The target was the TFIIS N-terminal domain-containing protein from Perkinsus.

Target sequence, possibly one domain of the protein: MSAVSTNDKATVLTLKKRLSEPDRDLMAIIDSLSSINMDKQLLKETMIGKALNKAANADETTPRAKKAAKNLMGAWKKKIDYKPSSGDHFTG

Starting nanobody, numbered sequentially rather than by an antibody scheme: QVQLQESGGGLVQAGGSLRLSCAASGRTSSIRRYGWFRKAPGKEREFVAAISWTYGFTYYADSVKGRFAFSRDNAKNTVYLQMNSLKPEDTAVYYCVAAPYVLSYTDFSTTNTYWGQGTQVTVSS

The predicted pose of the binder on its target:
Amino acid sequence: MSAVSTNDKATVLTLKKRLSEPDRDLMAIIDSLSSINMDKQLLKETMIGKALNKAANADETTPRAKKAAKNLMGAWKKKIDYKPSSGDHFTG
Amino acid sequence: QVQLQESGGGLVQAGGSLRLSCAASGRTSSIRRYGWFRKAPGKEREFVAAISWTYGFTYYADSVKGRFAFSRDNAKNTVYLQMNSLKPEDTAVYYCVAAPYVLSYTDFSTTNTYWGQGTQVTVSS
């Protein structure tokens, strides 16, 4: 059996890897992520939400990029009907 | 799976204007990013402009800012590059480029980048 990941998973992992690099184009990465049909499984498998949150809070991140990142993560939480219970945090 | 056809190139006097078009056909539903690159003889291919569907952001090389304008027509799957105040150094083959995602707008190098055949722009002094 061949190991076949979805085009979306491979794309998110590529974007995640670039997100950790110091000369990243954060707005381009956010824009590209916004086109992906994100679901709960993909968020859990890639942990892109955690990576994006870390990048959004980095000292070098502009206010525009921070706002774009937070809006995207908010859209993902709403799409997967994320309901934090006491003590839970968005980890996907 | 995606074909890009550029048009609108030609010969123009310095100070003149041209409008390039890039029509996309085929499996375009996943294509959200378009750009223009150019290649002049003896120079490396260089970024000219890019547009994002999501934010409506346009990006320009410093050498063309204020002179070139990138726009899109979603209904026609077509993007345009309006080139004003043309200079002889703008002479090049202009390529339309498209991709489902990008790592940087000035670098469309991904595994799924589509390129047009190019259209020649010649600016005479």
């Amino acid at each position: 059996m061949s190991a076949v990941s979805t085009n979306d998973k491979a794309t998110v992992l590529t974007l995640k890897k670039r997100l950790s690099e110091p000369d990243r184009d954060l707005m381009a990465i956010i824009d590209s992520l916004s086109s992906i049909n994100m679901d709960k499984q993909l968020l859990k498998e890639t942990m892109i939400g955690k990576a994006l949150n870390k990048a959004a809070n980095a000292d070098e991140t502009t206010p525009r990029a921070k706002k774009a990142a937070k809006n995207l993560m908010g859209a993902w939480k709403k799409k997967i009907d994320y309901k934090p219970s006491s003590g839970d945090h968005f980890t996907g | 799976q995606v074909q890009l056809q550029e048009s609108g190139g030609g010969l123009v006097q310095a100070g003149g204007s041209l409008r390039l078009s890039c029509a996309a056909s085929g499996r375009t539903s996943s294509i959200r990013r378009y750009g223009w690159f150019r290649k002049a003889p003896g120079k490396e291919r260089e970024f000219v402009a890019a547009i994002s569907w999501t934010y409506g952001f346009t990006y320009y090389a410093d050498s063309v800012k204020g002179r070139f304008a990138f726009s899109r027509d979603n209904a026609k799957n077509t993007v345009y590059l309006q080139m004003n105040s043309l200079k002889p150094e703008d002479t090049a083959v202009y390529y339309c480029v498209a991709a489902p995602y990008v790592l940087s707008y000035t670098d469309f190098s991904t595994t799924n980048t589509y390129w047009g055949q190019g259209t020649q722009v010649t600016v005479s002094s």

All structures and outcomes here were computed, and no binding was measured.

The first variant carried Tyr105Ile in the binder's CDR3, and computed binding went down sharply. Tyr105 had rested against target Ala28 and made hydrogen bonds to target Asp31 and the backbone of target Asp25. With isoleucine, the binder could not be placed reliably. A short, branched side chain probably could not cover the surface that the ring had spanned.

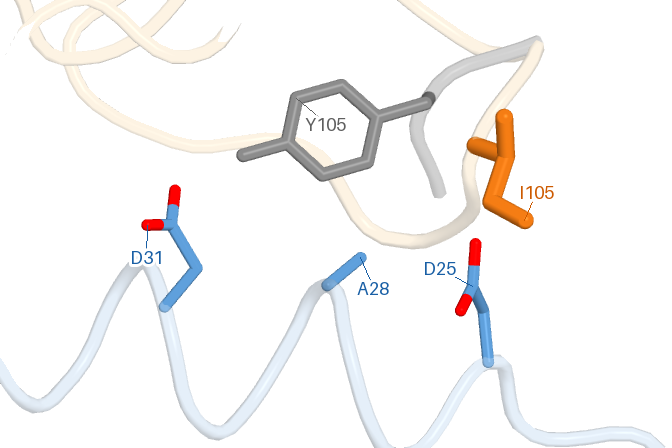
Tyr105Ile overlaid on the earlier pose near target Asp25, Ala28 and Asp31, with the old side chain gray, the new one orange and target residues blue. Each close-up shows one of several predicted models, with close polar atoms joined by dashes; the discussion ignores those that don't recur across predictions.

Tyr55Ile in CDR2, combined with Val102Leu and Leu103Ser in CDR3, ranked far worse. Tyr55 had lain against target Ile30 and Asp31, the backbone of Val102 had hydrogen-bonded to target Ser32, and Leu103 had leaned on target Arg18. No dependable binding arrangement emerged, and the loss could not be assigned to any one edit.

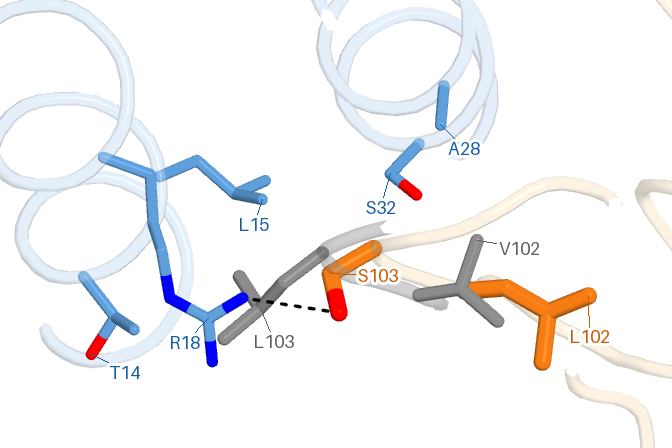
Leu103Ser and Val102Leu with target Thr14, Leu15, Arg18, Ala28 and Ser32.

With Tyr101Arg in CDR3, computed binding went down steeply. The tyrosine had covered target Thr11, Leu15 and Ser32, whereas the arginine left the binder's position uncertain. A flexible, charged side chain was probably a poor substitute for a ring on this uncharged helical patch.

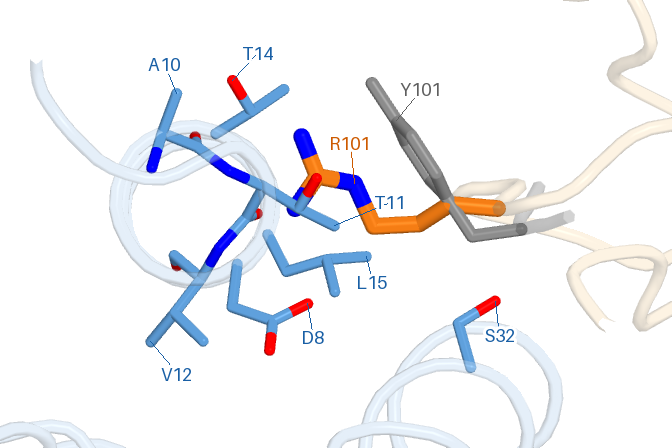
Tyr101Arg overlaid on the earlier pose near target Thr11, Leu15 and Ser32.

Tyr55Phe ranked better and became the working design. Phenylalanine kept the tyrosine's contacts with target Ile30 and Asp31 and added target Met27 and Ala68. The binder's Tyr105 also gained packing against target Met27 and Asp31. Removing a hydroxyl that had no hydrogen bond to the target may have let the ring settle among nonpolar neighbours.

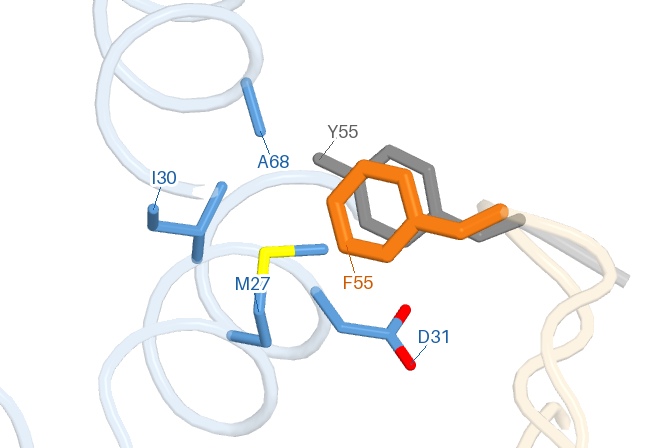
Tyr55Phe with target Met27, Ile30, Asp31 and Ala68.

Arg33Asp in CDR1 sent computed binding far down. Arg33 had packed against target Asp31, formed a salt bridge with it, and hydrogen-bonded to both its backbone and target Ser35. The variant had no trustworthy placement, plausibly because the charge reversal turned an attraction into a repulsion.

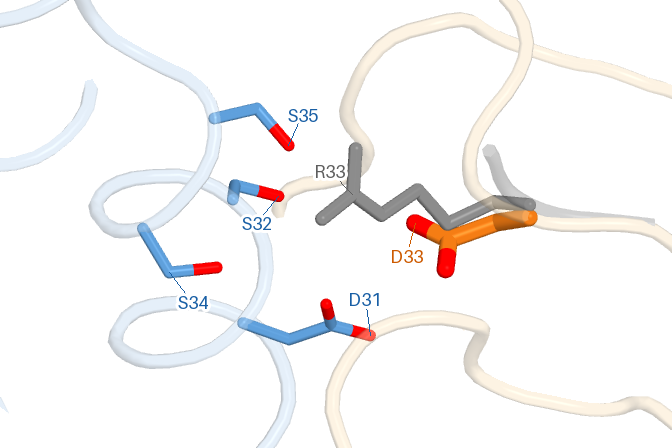
Arg33Asp overlaid on the earlier pose near target Asp31, Ser32, Ser34 and Ser35.

The variant with Leu103Phe ranked worse. In the working design, leucine touched target Thr14, Leu15 and Arg18, and phenylalanine touched the same residues. The contacts therefore did not explain the decline, although the bulkier ring may have fitted less comfortably.

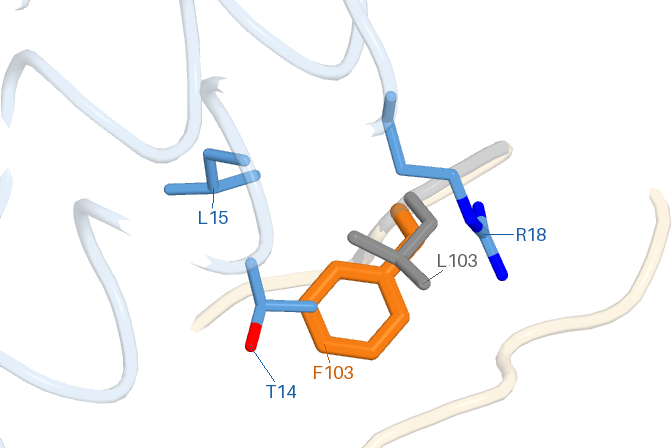
Leu103Phe with target Thr14, Leu15 and Arg18.

When Trp53Leu and Phe57Tyr in CDR2 were combined with Thr110Gly in CDR3, computed binding went up, and all three edits were carried forward. Binder positions 53 and 110 had no consistent contact with the target before or after, and Tyr57 lay against target Met27 and Arg64 just as phenylalanine had. The binder lost hydrogen bonds from Arg33 to the target Asp31 backbone and from Thr54 to target Ser34. These contacts did not account for the gain, and no single edit could be credited.

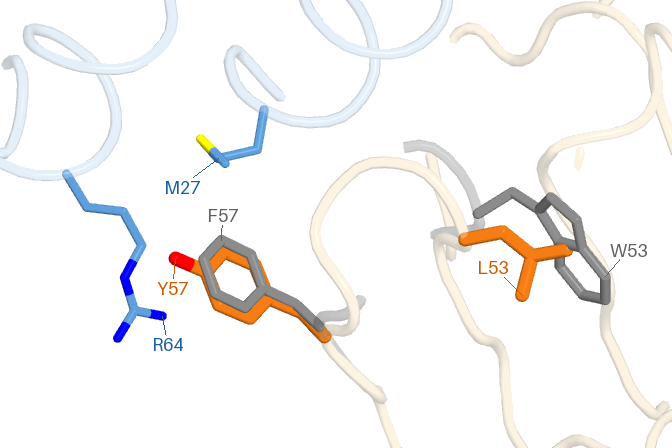
Phe57Tyr and Trp53Leu with target Met27 and Arg64.

Arg33Asn ranked much worse. Arginine had supplied the salt bridge to target Asp31 and the hydrogen bond to target Ser35, while the shorter, neutral asparagine only grazed Asp31. The binder's neighbouring Arg32 took up a salt bridge to that aspartate and contacts with target Ser34 and Ser35, but Tyr105 lost its packing on the aspartate. Supplying the charge from the next position apparently did not compensate.

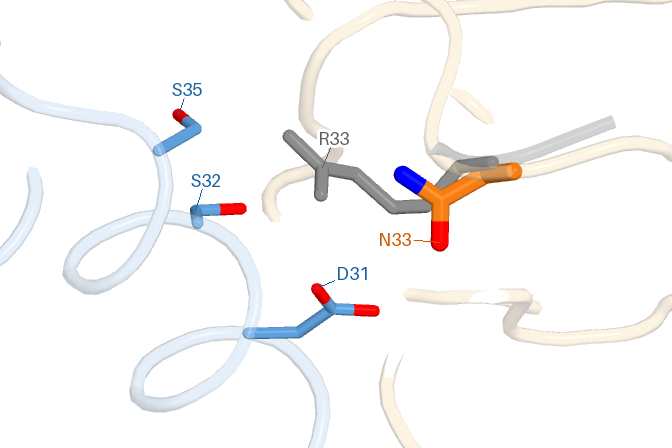
Arg33Asn with target Asp31, Ser32 and Ser35.

Computed binding went up with Tyr105Trp, which joined the working design. Tryptophan kept the backbone hydrogen bond to target Asp25 and the packing on target Ala28 and Asp31. It added packing on Asp25 but gave up the tyrosine's hydrogen bond to Asp31 and its contact with target Met27. Together with the isoleucine result, this suggested that a broad aromatic face mattered more than the hydroxyl.

The surrounding contacts shifted too. Binder Arg33 regained its hydrogen bond to the backbone of target Asp31, and Tyr57 now touched that aspartate, while Thr54 lost its hydrogen bond to it. Binder Phe55 exchanged target Met27 and Ile30 for Ser34.

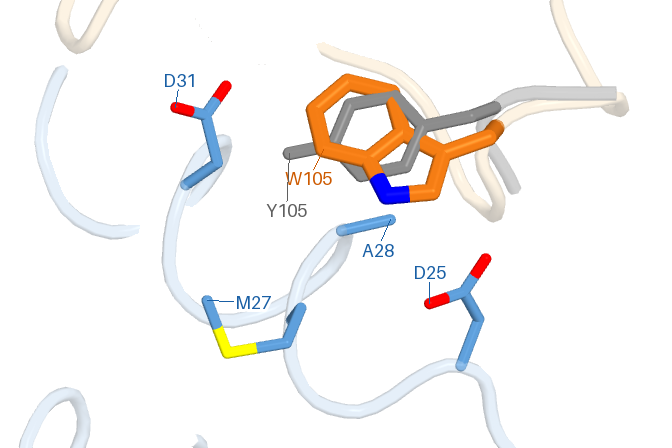
Tyr105Trp with target Asp25, Met27, Ala28 and Asp31.

Leu103Glu ranked far below the working design. Leucine had rested on target Arg18, and with glutamate no reliable complex was predicted. Although an acid can pair with arginine, the leucine had probably been using the nonpolar stem of that side chain, where burying a charge would be costly.

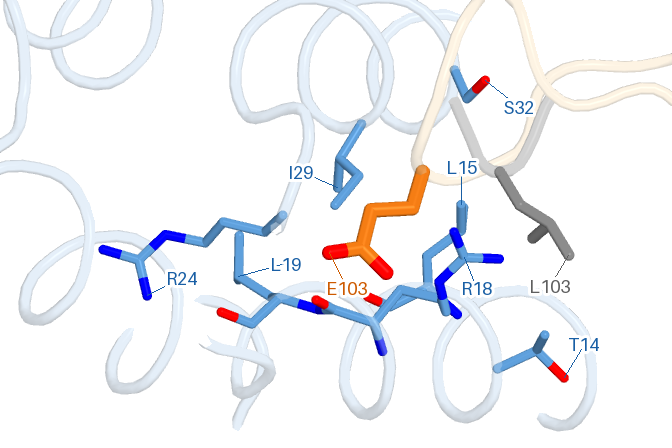
Leu103Glu overlaid on the earlier pose near target Thr14, Leu15 and Arg18.

After Asp107Tyr in CDR3, computed binding went down by a wide margin. Asp107 had formed a salt bridge with target Arg18, whereas tyrosine found no lasting partner. Binder Ser104 came away from target Asp25, Phe55 moved from target Ser34 to Ile30, Tyr57 moved from target Asp31 to Arg64, and Leu103 picked up target Thr14. The new packing apparently could not replace the charge pair.

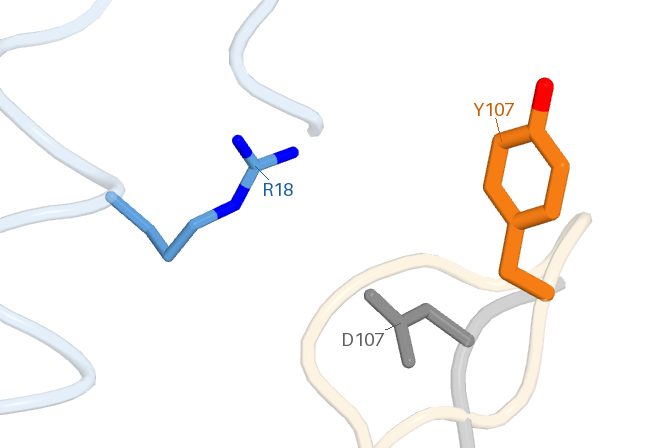
Asp107Tyr with target Arg18.

A variant combining Phe55His, Val102Asn and Leu103Tyr ranked far worse. The original binder residues had met target Ser34, Ser32 and Arg18, respectively, with Val102 using its backbone. After the edits, the model gave no convincing docking. Each edit made a nonpolar position more polar, but their effects could not be separated.

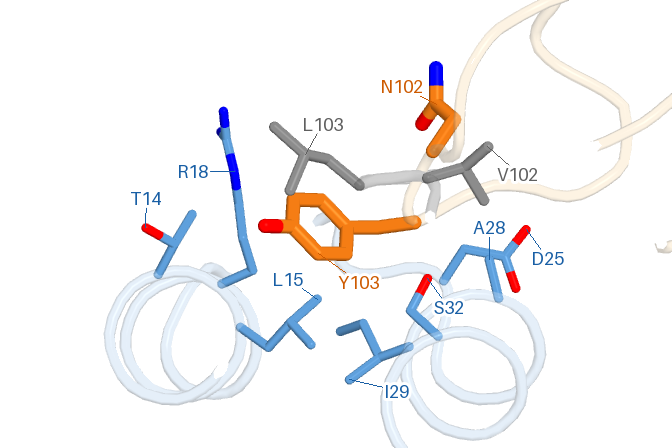
Leu103Tyr and Val102Asn with target Thr14, Leu15, Arg18 and Ser32.

Arg27Tyr in CDR1 left computed binding about level, and the working design kept its arginine. Neither side chain held a stable contact with the target, which probably explained why such a large chemical change mattered so little.

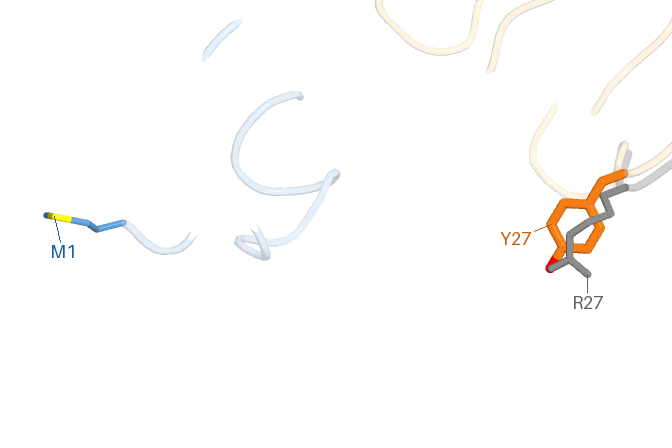
Arg27Tyr with target Met1.

Together, Tyr57Met, Tyr101Asn and Leu103Gln drove computed binding sharply down. Tyr57 had packed against target Met27 and Asp31, Tyr101 against target Thr11 and Ser32, and Leu103 against target Arg18. The variant could not be positioned with confidence. It had lost two rings and a nonpolar side chain at once, so the share of each edit was unclear.

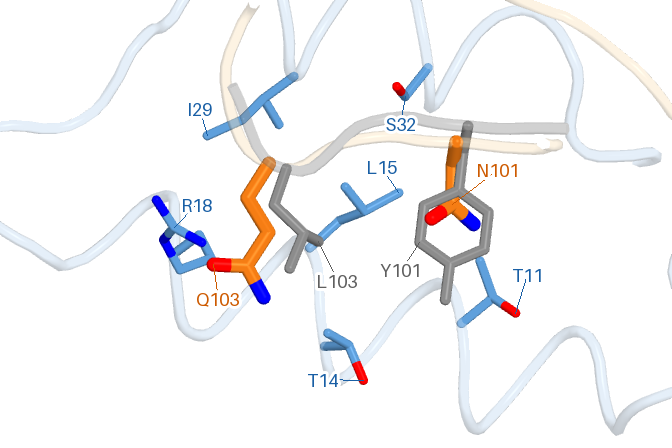
Leu103Gln and Tyr101Asn overlaid on the earlier pose near target Thr11, Leu15, Arg18 and Ser32.

Asp107Glu ranked worse. Glutamate retained the negative charge but lost the aspartate's salt bridge to target Arg18 and made no regular contact of its own. Binder Leu103 gained target Thr14, while Tyr57 lost target Asp31 and Ser104 lost target Asp25. One extra methylene seemed enough to misplace the charge.

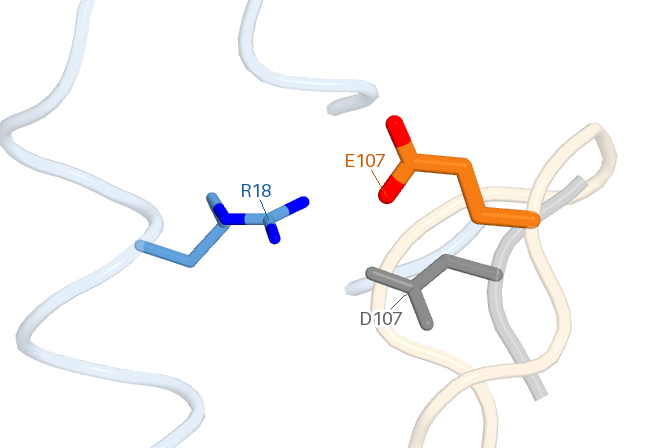
Asp107Glu with target Arg18.

With Leu103Gln alone, computed binding went down greatly. In place of leucine's packing on target Arg18, there was no well-defined interface. This edit was thus sufficient for a large loss without the two that had accompanied it earlier. Because glutamine is neutral, polarity itself appeared to be unwelcome here, even without glutamate's charge.

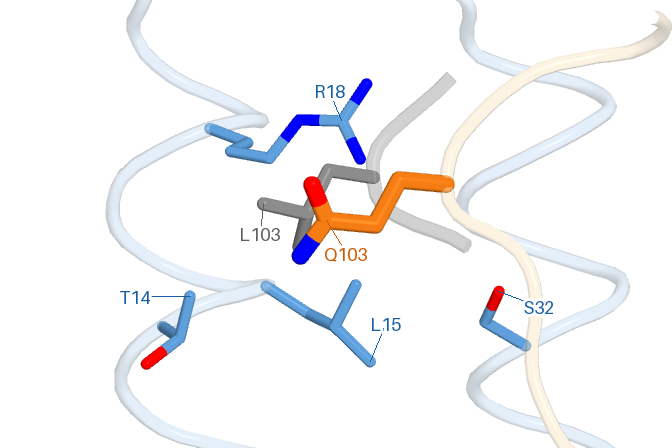
Leu103Gln with target Thr14, Leu15, Arg18 and Ser32.

The Arg33Gln variant ranked far worse. Arginine had anchored the binder to target Asp31 and Ser35, and glutamine yielded no credible placement. Glutamine reaches farther than asparagine and can also donate hydrogen bonds, so the two results suggested a need for arginine's positive charge, its full length, or both.

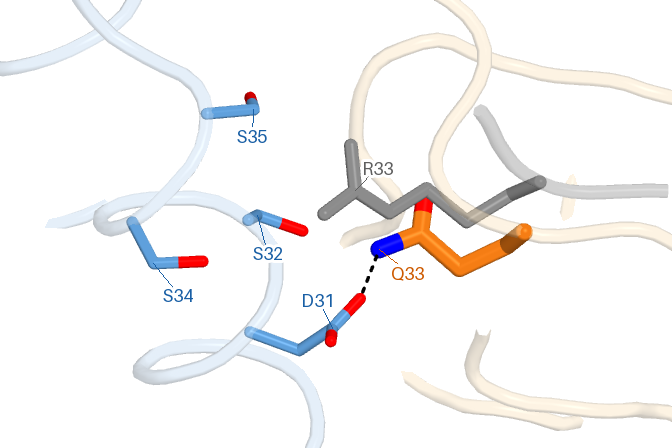
Arg33Gln overlaid on the earlier pose near target Asp31 and Ser35.

Asp107Ser brought computed binding down a long way. The salt bridge to target Arg18 disappeared, and serine made no persistent contact. As with glutamate, binder Leu103 gained target Thr14, while Tyr57 and Ser104 lost target Asp31 and Asp25, respectively. Neither a small polar side chain nor a longer acid had replaced aspartate, implying that both charge and length mattered.

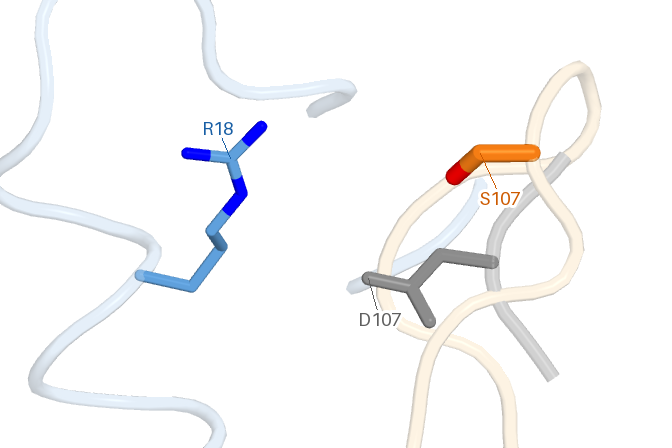
Asp107Ser with target Arg18.

The best design overall carried Trp53Leu, Tyr55Phe, Phe57Tyr, Tyr105Trp and Thr110Gly. It ranked far better than the starting nanobody, and its interface was predicted with confidence.

Its sequence was: QVQLQESGGGLVQAGGSLRLSCAASGRTSSIRRYGWFRKAPGKEREFVAAISLTFGYTYYADSVKGRFAFSRDNAKNTVYLQMNSLKPEDTAVYYCVAAPYVLSWTDFSGTNTYWGQGTQVTVSS

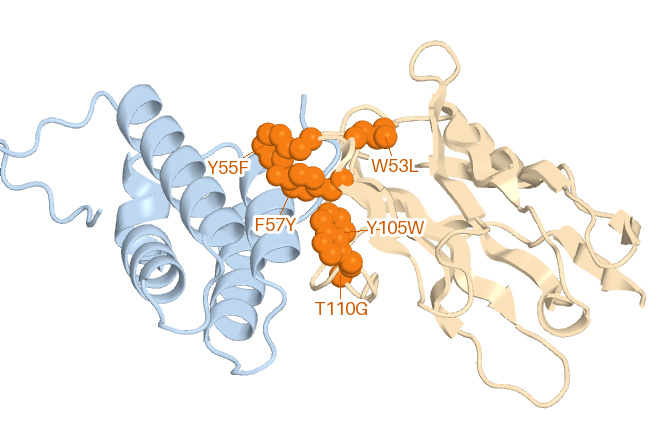
The whole final complex, with the target pale blue, the binder pale orange and the side chains that differ from the start as orange spheres.

For this largely helical site, the predictions favored two precisely placed charge pairs: binder Arg33 with target Asp31, and binder Asp107 with target Arg18. Hydrogen bonds supported them, from binder Arg33 to target Ser35, from Ser52 to target Asp31, and from the Val102 backbone to target Ser32.

Around these, the predictions favored aromatic and nonpolar packing. Binder position 105 did best with a broad tryptophan over target Asp25, Ala28 and Asp31, position 101 with tyrosine on target Thr11 and Ser32, and position 103 with leucine against target Arg18. Phenylalanine was preferred to tyrosine at binder position 55, while Tyr57, beside target Met27 and Asp31, had support only as part of a combined edit. On the binder, the changes to avoid were neutralizing or reversing Arg33, neutralizing or lengthening Asp107, trading the ring at 105 for a short aliphatic chain, putting a positive charge at 101, and making 103 polar or bulkier.